Binding a BrnT family toxin: a strand, a helix and a small loop on the binder

The most distinctive residue of this site is a phenylalanine. It lies in a strand of the target whose other site residues are valines, an isoleucine and a threonine, and it gives an otherwise aliphatic surface its one large aromatic ring. The target is a bacterial toxin of the BrnT family, the toxin half of a toxin-antitoxin pair. Every structure and every binding effect described here was computed; nothing was measured.

The target sequence was: MEFEWDEPRNELNIQKHGVSFLSAARVFDGPVFTVIENRKDYGEIRYISIGKVEVTELYVVYAVRNRRLRIISARRANRNERRKYREIFP

The binder, a small protein of 87 residues, started as: ERIVDIDDDYYAKLVNAELQVRRRSDRRVVGYAQLFPVEDDPDIVERVEIYDPNGRPRAILSGRIDLLDDEEVRAVGRFVVREVLGQ

The predicted pose of the binder on its target:
Amino acid sequence: MEFEWDEPRNELNIQKHGVSFLSAARVFDGPVFTVIENRKDYGEIRYISIGKVEVTELYVVYAVRNRRLRIISARRANRNERRKYREIFP
Amino acid sequence: ERIVDIDDDYYAKLVNAELQVRRRSDRRVVGYAQLFPVEDDPDIVERVEIYDPNGRPRAILSGRIDLLDDEEVRAVGRFVVREVLGQ
């Protein structure tokens, strides 16, 4: 699976959330659940995946372009999101 | 053929490669999931695609789920209820 992102956006995400897009990409090495944000008024389909890197659940927003995942933002999952994830993938 | 209770209001019915979530009061399908087993074990699912009753895609689960384990089936059923019905 191939990833891409805007590097200034990655730097801002690290500053705001303490999560790099490189680290966020690793959630896709294990179990994830994905919600589809198919709203045509955005011009492209966006996805939200919850997955785990080491001991931390991450919330990753991305689009799919030319079989690549373009990472848009990433943060730590909140309490409700972690609960959902752990119910499916304990 | 196989039925797994989700809660007081809903149950899951597994038919072929489909998990149907049905309302107990009227037995209507309120959401469903397509199940994609791994190549060498039809009881182990690696992907689940979740739909509302009109066939609109709502979510995807990517990971290992054991269909012989009622608790794992129930967890998928609960997830369908939450994502399709907003609960």
């Amino acid at each position: 699976m191939e990833f891409e992102w805007d590097e200034p956006r990655n730097e801002l995400n690290i500053q705001k959330h303490g999560v790099s897009f490189l680290s966020a990409a690793r959630v896709f090495d294990g179990p994830v659940f994905t919600v589809i944000e198919n709203r045509k008024d955005y011009g492209e389909i966006r996805y939200i995946s919850i997955g785990k890197v080491e001991v931390t659940e991450l919330y990753v927003v991305y689009a799919v372009r030319n079989r690549r995942l373009r990472i848009i933002s990433a943060r730590r999952a909140n309490r409700n999101e972690r609960r959902k994830y752990r119910e499916i993938f304990p | 053929e196989r039925i797994v209770d989700i809660d007081d209001d809903y149950y899951a019915k597994l038919v072929n490669a489909e998990l149907q979530v049905r309302r107990r009061s009227d037995r209507r399908v309120v959401g469903y999931a397509q199940l994609f087993p791994v190549e060498d074990d039809p009881d182990i699912v690696e992907r689940v695609e979740i739909y509302d009753p009109n066939g609109r895609p709502r979510a995807i689960l990517s990971g290992r789920i054991d269909l012989l384990d009622d608790e794992e089936v129930r967890a998928v059923g609960r997830f369908v209820v939450r994502e399709v019905l907003g609960q």

The phenylalanine is Phe33 of the target. Around it the site comprised Gly30 and Pro31 in a loop, Val32 to Ile36 in the strand, Lys84, Glu87 and Ile88 in a helix, and Phe89 just beyond it. In the starting model, the binder met this surface with a strand and a helix. In the strand, the backbones of Ile60 and Ser62 hydrogen-bonded to target Thr34 and Val32, while Leu61 lay against target Phe33 and Ile88. Pro57, in the loop before the strand, covered target Ile36. In the helix, Phe79 also reached Phe33 and Ile88, Arg82 formed a salt bridge with target Glu87, and Glu83 formed one with target Lys84. This design was the first parent, and each later step was compared with the parent of its time.

The first step made one replacement, Gly63→Tyr, in the loop that follows the binder's strand. It was predicted to weaken binding strongly. Gly63 had made only marginal contact with target Pro31 and Phe89, and with tyrosine there the binder could no longer be placed reliably on the target. The likeliest reason is size: a large ring took the place of a residue with no side chain. The starting design remained the parent.

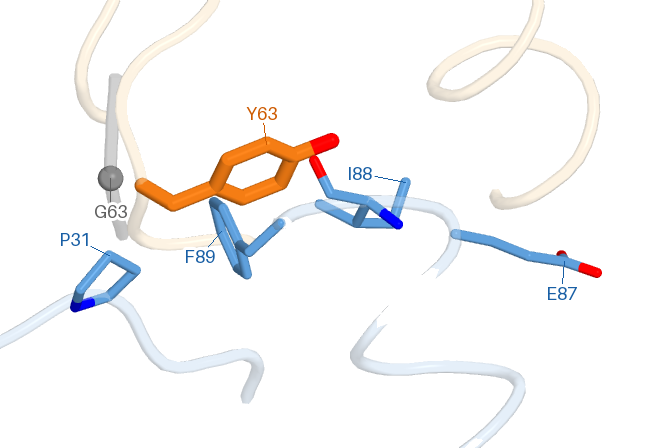
Close-up of Gly63→Tyr, laid onto the earlier design's pose, with the old side chain in gray, the new one in orange and target residues Pro31, Glu87, Ile88 and Phe89 in blue. Throughout, dashed lines are the polar contacts of just the one model drawn; the description keeps to bonds found in a majority of the models.

The next step replaced a charged residue of the binder's helix, Glu83→Phe. This too was predicted to weaken binding strongly. Glu83 had formed a salt bridge with target Lys84. Phenylalanine carries no charge and could not replace that bridge, which may be why the predicted complex lost its definition. The parent was unchanged.

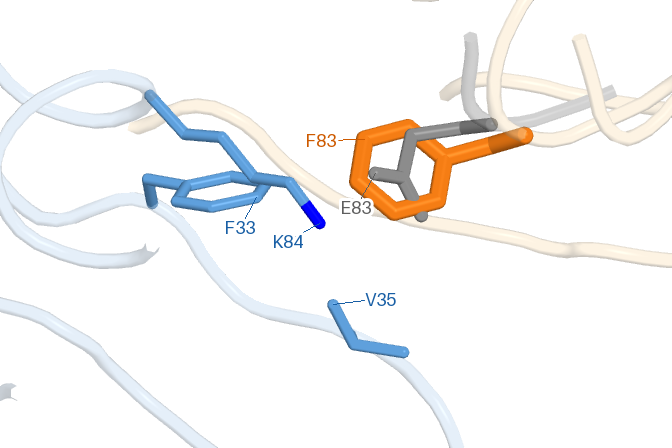
Close-up of Glu83→Phe, with target residues Phe33, Val35 and Lys84.

Four replacements were then made together: Arg58→Lys and Ser62→Asp in the strand, Gly63→Ala in the loop, and Ala75→Gly in the helix. The combination was predicted to weaken binding strongly, and the parent was kept. Before the change, the Ser62 backbone had bonded to target Val32, while Arg58, Gly63 and Ala75 had touched the target only lightly. No dependable arrangement remained afterwards. A negative charge at position 62, beside nonpolar Val32, may have contributed, but the step cannot separate the four effects.

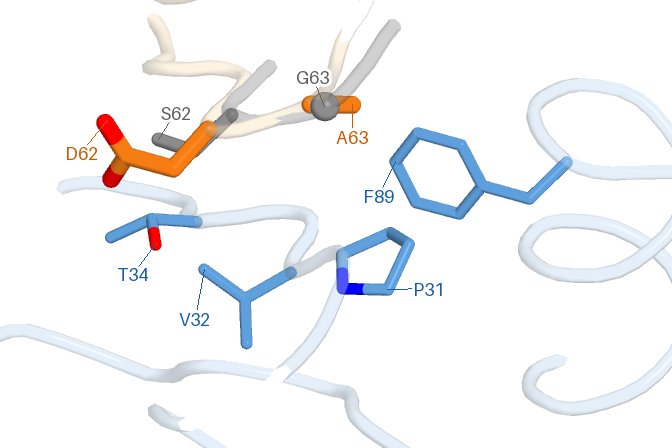
Close-up of Ser62→Asp and Gly63→Ala, with target residues Pro31, Val32, Thr34 and Phe89.

A pair of replacements followed, Ser62→Met in the strand and Phe79→Val in the helix. Together they were predicted to weaken binding, plainly though less severely than the earlier changes, and the parent stayed in place. Met62 kept the backbone hydrogen bond to target Val32 and added side-chain contact with it. Val79 still met target Phe33 but no longer Ile88, as might be expected of a smaller side chain. Nearby, Glu83 lost its salt bridge with target Lys84 and leaned on Phe33 instead, while Arg82 came to lie against Lys84, a residue of like charge. Extra contact at Val32 did not make up for these changes.

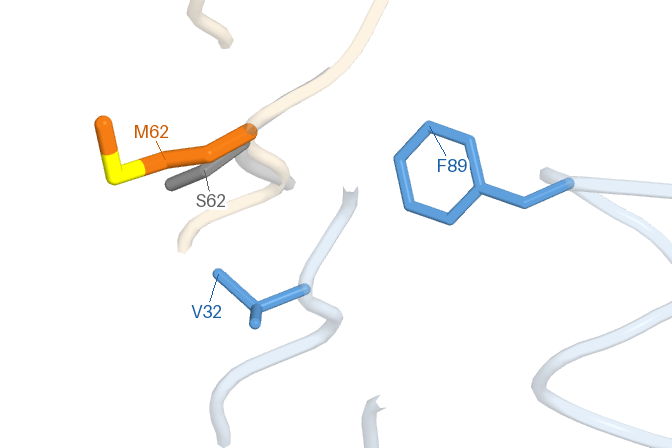
Close-up of Ser62→Met, with target residues Val32 and Phe89.

Two strand residues were replaced next, Arg58→Asn and Ile60→Gln. The pair was predicted to weaken binding strongly, so the parent did not change. Arg58 had brushed target Thr34, Val35 and Ile36, and the Ile60 backbone had bonded to Thr34; neither contact could be assigned with any confidence afterwards. Glutamine also has a backbone able to form such bonds, so the listed contacts do not explain the loss.

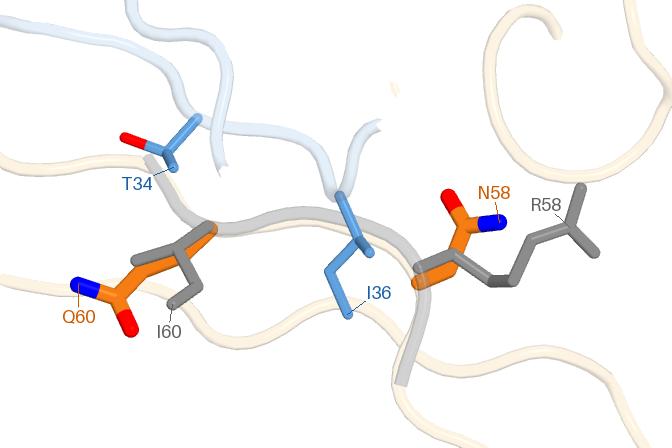
Close-up of Arg58→Asn and Ile60→Gln, with target residues Thr34 and Ile36.

The following step made a single replacement in the helix, Arg82→Tyr. It was predicted to strengthen binding, and the new design became the parent. Arg82 had been paired with target Glu87. Tyr82 gave up that salt bridge and lay against target Lys84 instead, while the binder's Arg78 took over the pairing with Glu87. The acid on the target thus kept a positively charged partner, and the gain plausibly came from adding an aromatic contact without leaving that charge unanswered.

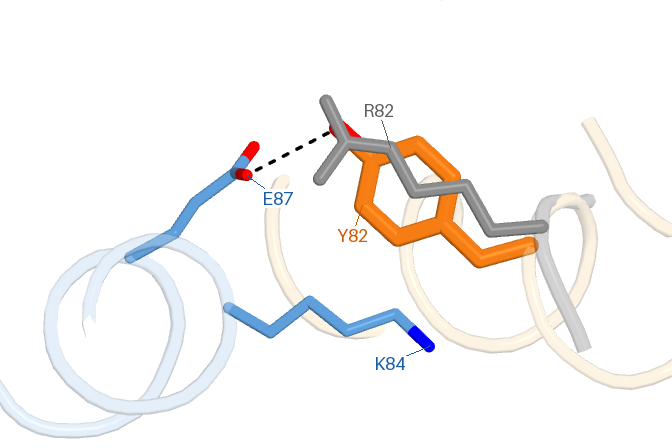
Close-up of Arg82→Tyr, with target residues Lys84 and Glu87.

On this parent, Arg58→Leu and Ser62→Val were introduced together in the strand. They were predicted to weaken binding, and the parent was retained. Both positions kept their backbone hydrogen bonds, 58 to target Ile36 and 62 to target Val32, and Val62 also gained side-chain contact with Val32. In the helix, however, Tyr82 lost its contact with target Lys84, and Glu83 moved against that lysine. The lost aromatic contact may account for part of the decline, though the step does not show which replacement caused it.

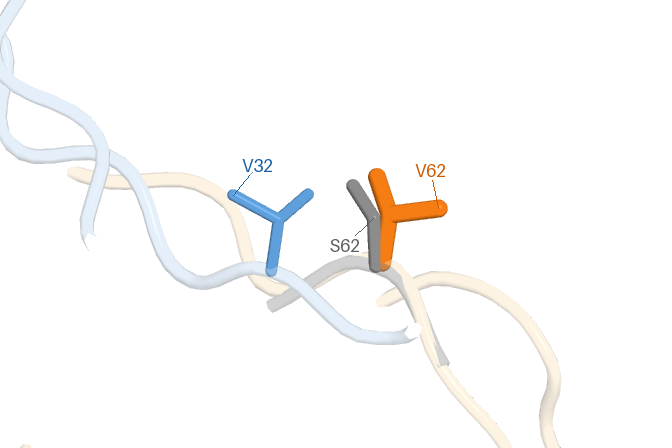
Close-up of Ser62→Val, with target residue Val32.

Two neighbouring strand residues were then replaced, Leu61→Ile and Ser62→Asn. The pair was predicted to strengthen binding, and it was carried forward as the new parent. Leu61 had lain against target Phe33 and Ile88; Ile61 kept Ile88 and exchanged Phe33 for Phe89. Asn62 preserved the backbone bond to target Val32 and also touched its side chain. Position 61 stayed aliphatic against a greasy patch, which probably suited it, but the credit cannot be divided between the two replacements.

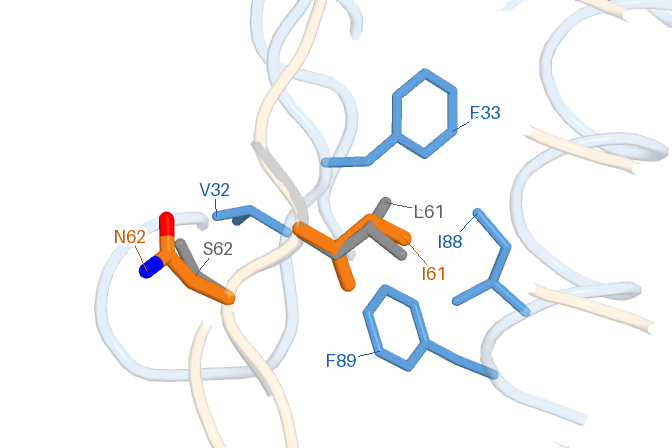
Close-up of Leu61→Ile and Ser62→Asn, with target residues Val32, Phe33, Ile88 and Phe89.

Position 82 was revisited with Tyr82→Leu alone. The replacement was predicted to weaken binding, and the parent kept its tyrosine. Tyr82 had rested firmly against target Lys84, whereas Leu82 only grazed it. Leucine is smaller and has no aromatic ring, which probably explains the poorer contact.

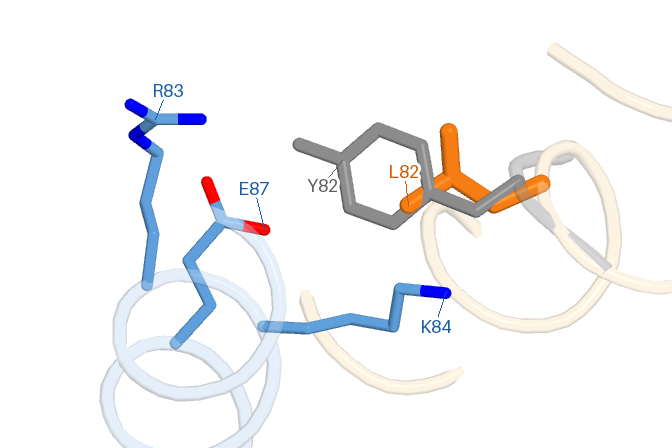
Close-up of Tyr82→Leu, with target residues Arg83, Lys84 and Glu87.

The next step combined Ala59→Tyr and Asn62→Met, both in the strand. It was predicted to weaken binding strongly, and the parent stood. Ala59 had only skimmed target Thr34, Val35 and Ile36, while Asn62 had held Val32 through its backbone and side chain. In the new model the binder shifted on the target, neither replaced residue held a lasting contact, and Tyr82 came away from Lys84. The bulk of Tyr59 may have forced the shift, but Met62 arrived with it and cannot be excluded.

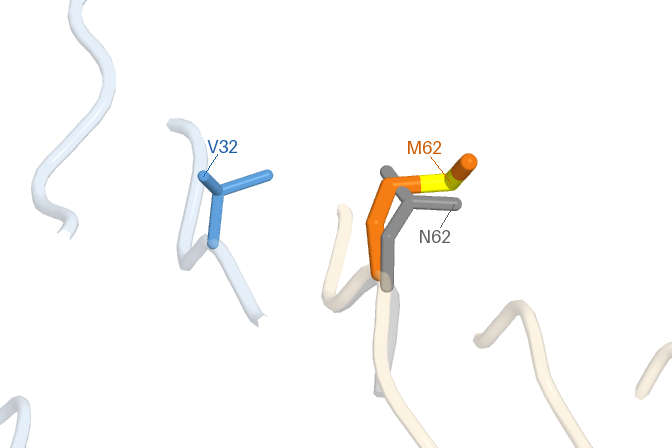
Close-up of Asn62→Met, with target residue Val32.

Ala59→Lys and Tyr82→Phe were tried as another pair, one in the strand and one in the helix. Binding was predicted to weaken strongly, and the parent was not replaced. Position 59 had been near target Thr34, Val35 and Ile36, and Tyr82 had covered target Lys84; the new complex was too uncertain for either contact to be read. Phenylalanine keeps the ring and loses only the hydroxyl group, so the contacts do not show whether position 82, position 59 or both were at fault.

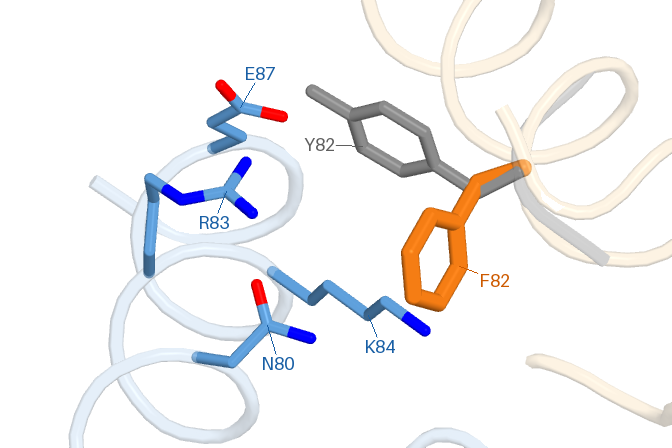
Close-up of Tyr82→Phe, laid onto the earlier design's pose, with target residues Asn80, Arg83, Lys84 and Glu87.

A larger set covered much of the strand and the loop before it: Pro57→Val, Arg58→Met, Ile61→Lys and Asn62→Phe. The set was predicted to weaken binding strongly, and the parent was left as it was. It altered the cover over target Ile36, the backbone bonds to Ile36 and Val32, and the contact of Ile61 with target Ile88 and Phe89, and no trustworthy interface was left. The charge of Lys61 was probably unwelcome beside those two nonpolar residues, although three other replacements accompanied it.

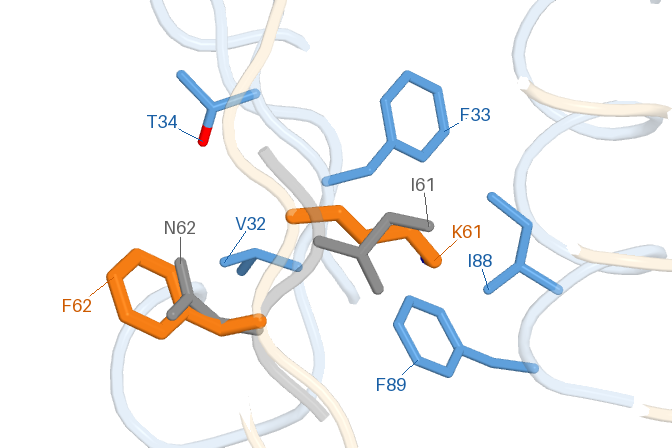
Close-up of Ile61→Lys and Asn62→Phe, laid onto the earlier design's pose, with target residues Val32, Phe33, Thr34, Ile88 and Phe89.

Ile61→Ala and Tyr82→Arg came next, the second restoring the residue first found at that position. The two were predicted to weaken binding strongly, and the parent held. Ile61 had covered target Ile88 and Phe89, and Tyr82 had covered target Lys84; afterwards the binder had no well-defined seat. Alanine is probably too small to fill the place of isoleucine, but the return of arginine may also have contributed.

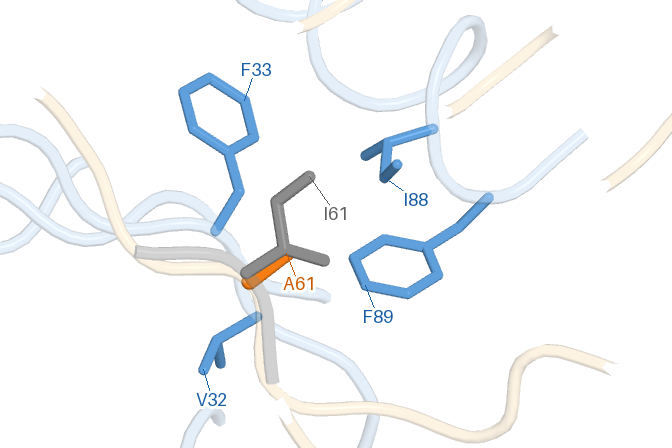
Close-up of Ile61→Ala, with target residues Val32, Phe33, Ile88 and Phe89.

Four replacements were then spread over the interface: Ala59→Arg, Gly63→His, Phe79→Leu and Glu83→Leu. They were predicted to weaken binding strongly, so the parent continued unchanged. Among the contacts at stake were those of Phe79 with target Phe33 and Ile88 and the salt bridge between Glu83 and target Lys84. Neither survived in a form that could be trusted. An uncharged leucine at position 83 could not form the bridge, which is one probable cause among several.

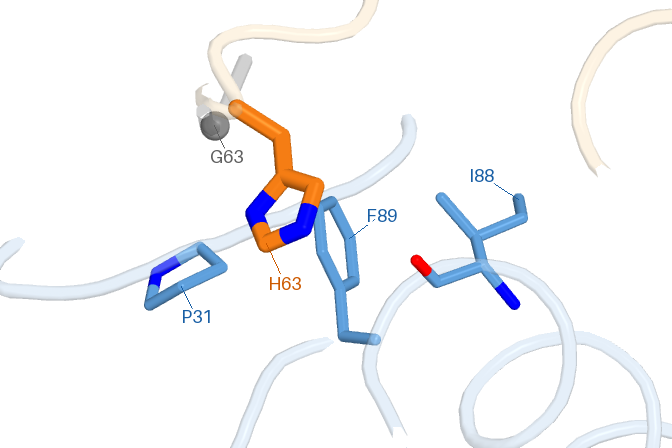
Close-up of Gly63→His, laid onto the earlier design's pose, with target residues Pro31, Ile88 and Phe89.

Glu71→Asp was a single replacement in the helix. It was predicted to leave binding essentially unchanged, and the parent was kept. Neither side chain had a lasting contact with the target, and both carry the same negative charge, which fits the flat result.

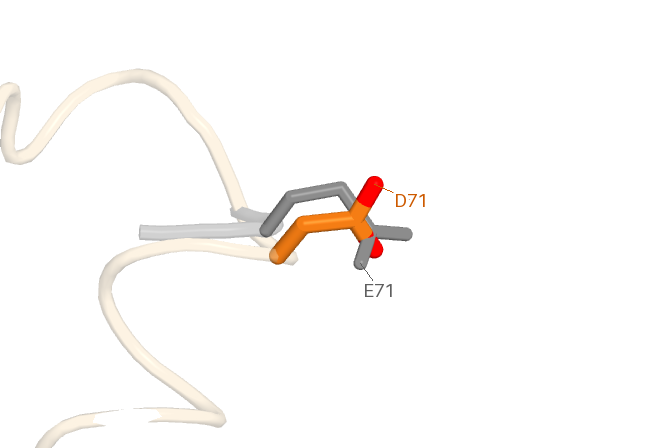
Close-up of Glu71→Asp, with no target residue close enough to be drawn.

The next combination was Gly55→Asp in a loop, Asn62→Pro in the strand, and Phe79→Val and Val80→Ile in the helix. It was predicted to weaken binding strongly, and the parent remained. Gly55 and Val80 had made no steady contact, but Asn62 had bonded to target Val32 and Phe79 had covered Phe33 and Ile88. Proline is poorly suited to backbone hydrogen bonding in a strand, a likely contributor to the loss of a definite pose, though not an isolated one.

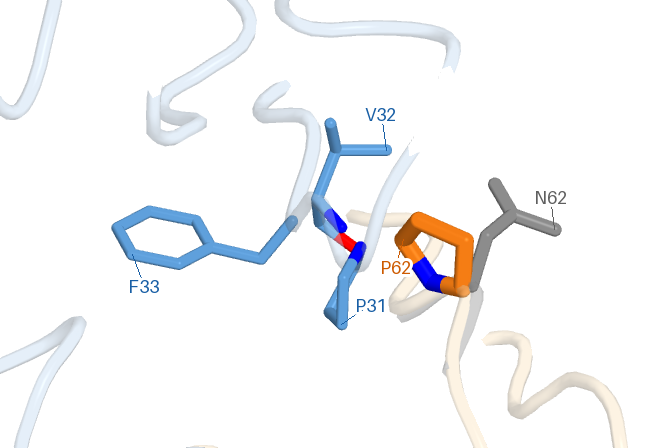
Close-up of Asn62→Pro, laid onto the earlier design's pose, with target residues Pro31, Val32 and Phe33.

Four replacements away from the target followed: Asp40→Glu, Arg56→Gln and Asp69→Asn in loops, and Glu72→Asn in the helix. Together they were predicted to strengthen binding, and the design carrying them became the parent. None of the four positions had a steady contact before or after. The one change noted at the interface was a loss, as Asn62 no longer rested its side chain against target Val32. The contacts therefore do not explain the gain, and no single replacement can be credited.

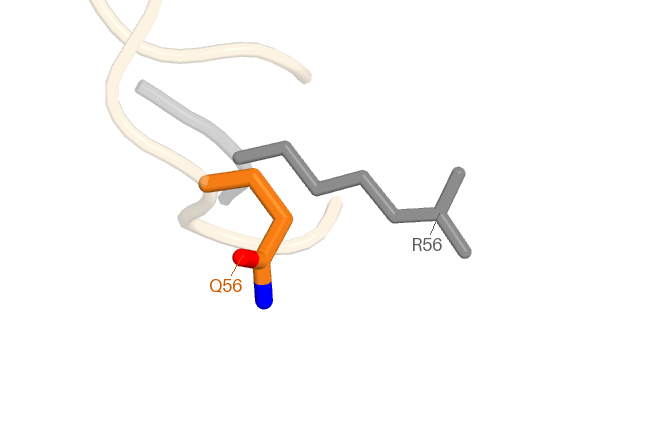
Close-up of Arg56→Gln, with no target residue close enough to be drawn.

On the new parent, Ile60→Tyr, Gly63→Tyr, Arg78→His and Glu83→Arg were made together. Binding was predicted to weaken strongly, and the parent was preserved. The parent had relied on the Ile60 backbone bond to target Thr34, on Arg78 paired with Glu87, and on Glu83, which touched Val35 and formed a salt bridge with Lys84. None of these could be located reliably afterwards. Arg83 would have set one positive charge near another at Lys84, a probable part of the trouble.

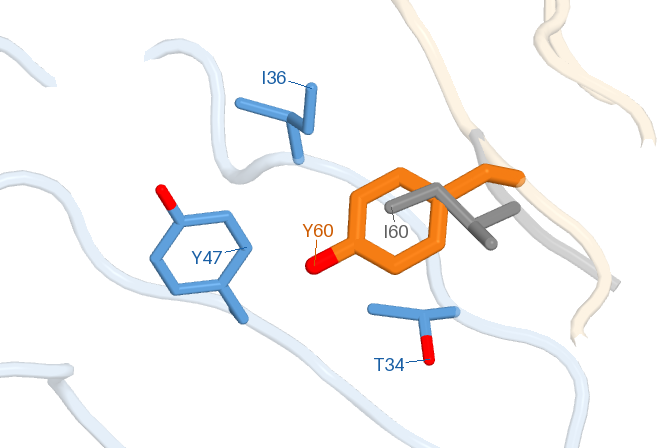
Close-up of Ile60→Tyr, with target residues Thr34, Ile36 and Tyr47.

Val15→Ile was a single replacement in another strand of the binder. Binding was predicted to stay about the same, and the parent was not displaced. Position 15 had no lasting contact with the target in either form, and the two side chains are alike in character, so little change was to be expected.

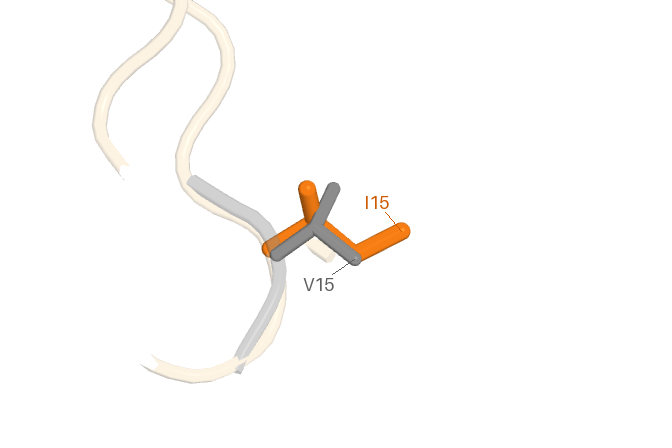
Close-up of Val15→Ile, with no target residue close enough to be drawn.

The overall best was therefore the design that carried Arg82→Tyr, Leu61→Ile, Ser62→Asn and the four replacements away from the target. It was predicted to bind far more strongly than the starting design, and its modelled interface was well defined. Its sequence was: ERIVDIDDDYYAKLVNAELQVRRRSDRRVVGYAQLFPVEEDPDIVERVEIYDPNGQPRAIINGRIDLLNDENVRAVGRFVVYEVLGQ

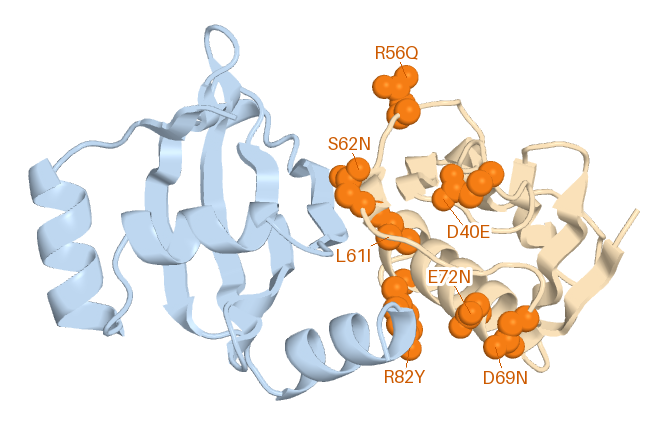
The whole final complex, with the target in pale blue, the binder in pale orange and the side chains that differ from the start as orange spheres.

Taken together, the predictions favored a binder that met the target's strand with a strand of its own. In the final model the backbones of Arg58, Ile60 and Asn62 bonded to target Ile36, Thr34 and Val32, and Pro57 covered Ile36. At position 61 they favored an aliphatic side chain of good size, facing Ile88 and Phe89; lysine and alanine appeared there only in losing combinations. At position 62 asparagine did best, though it arrived with Ile61. Methionine and valine gained contact with Val32 and still belonged to weaker designs, so more greasy contact at that point was not enough.

In the helix, the predictions favored Phe79 against Phe33 and Ile88, an acid at position 83 to pair with Lys84, and Arg78 to pair with Glu87. The case for Glu83 was the firmest of these, since phenylalanine alone was costly there. Tyrosine at position 82 was supported by two single replacements: it improved on arginine, and leucine was worse.

The predictions advised against tyrosine at Gly63, and no other replacement there appeared in a successful design. They gave no support to larger residues at Ala59, although these were never tested alone. Away from the interface, some positions tolerated conservative change, and one group of replacements helped for reasons the contacts did not reveal.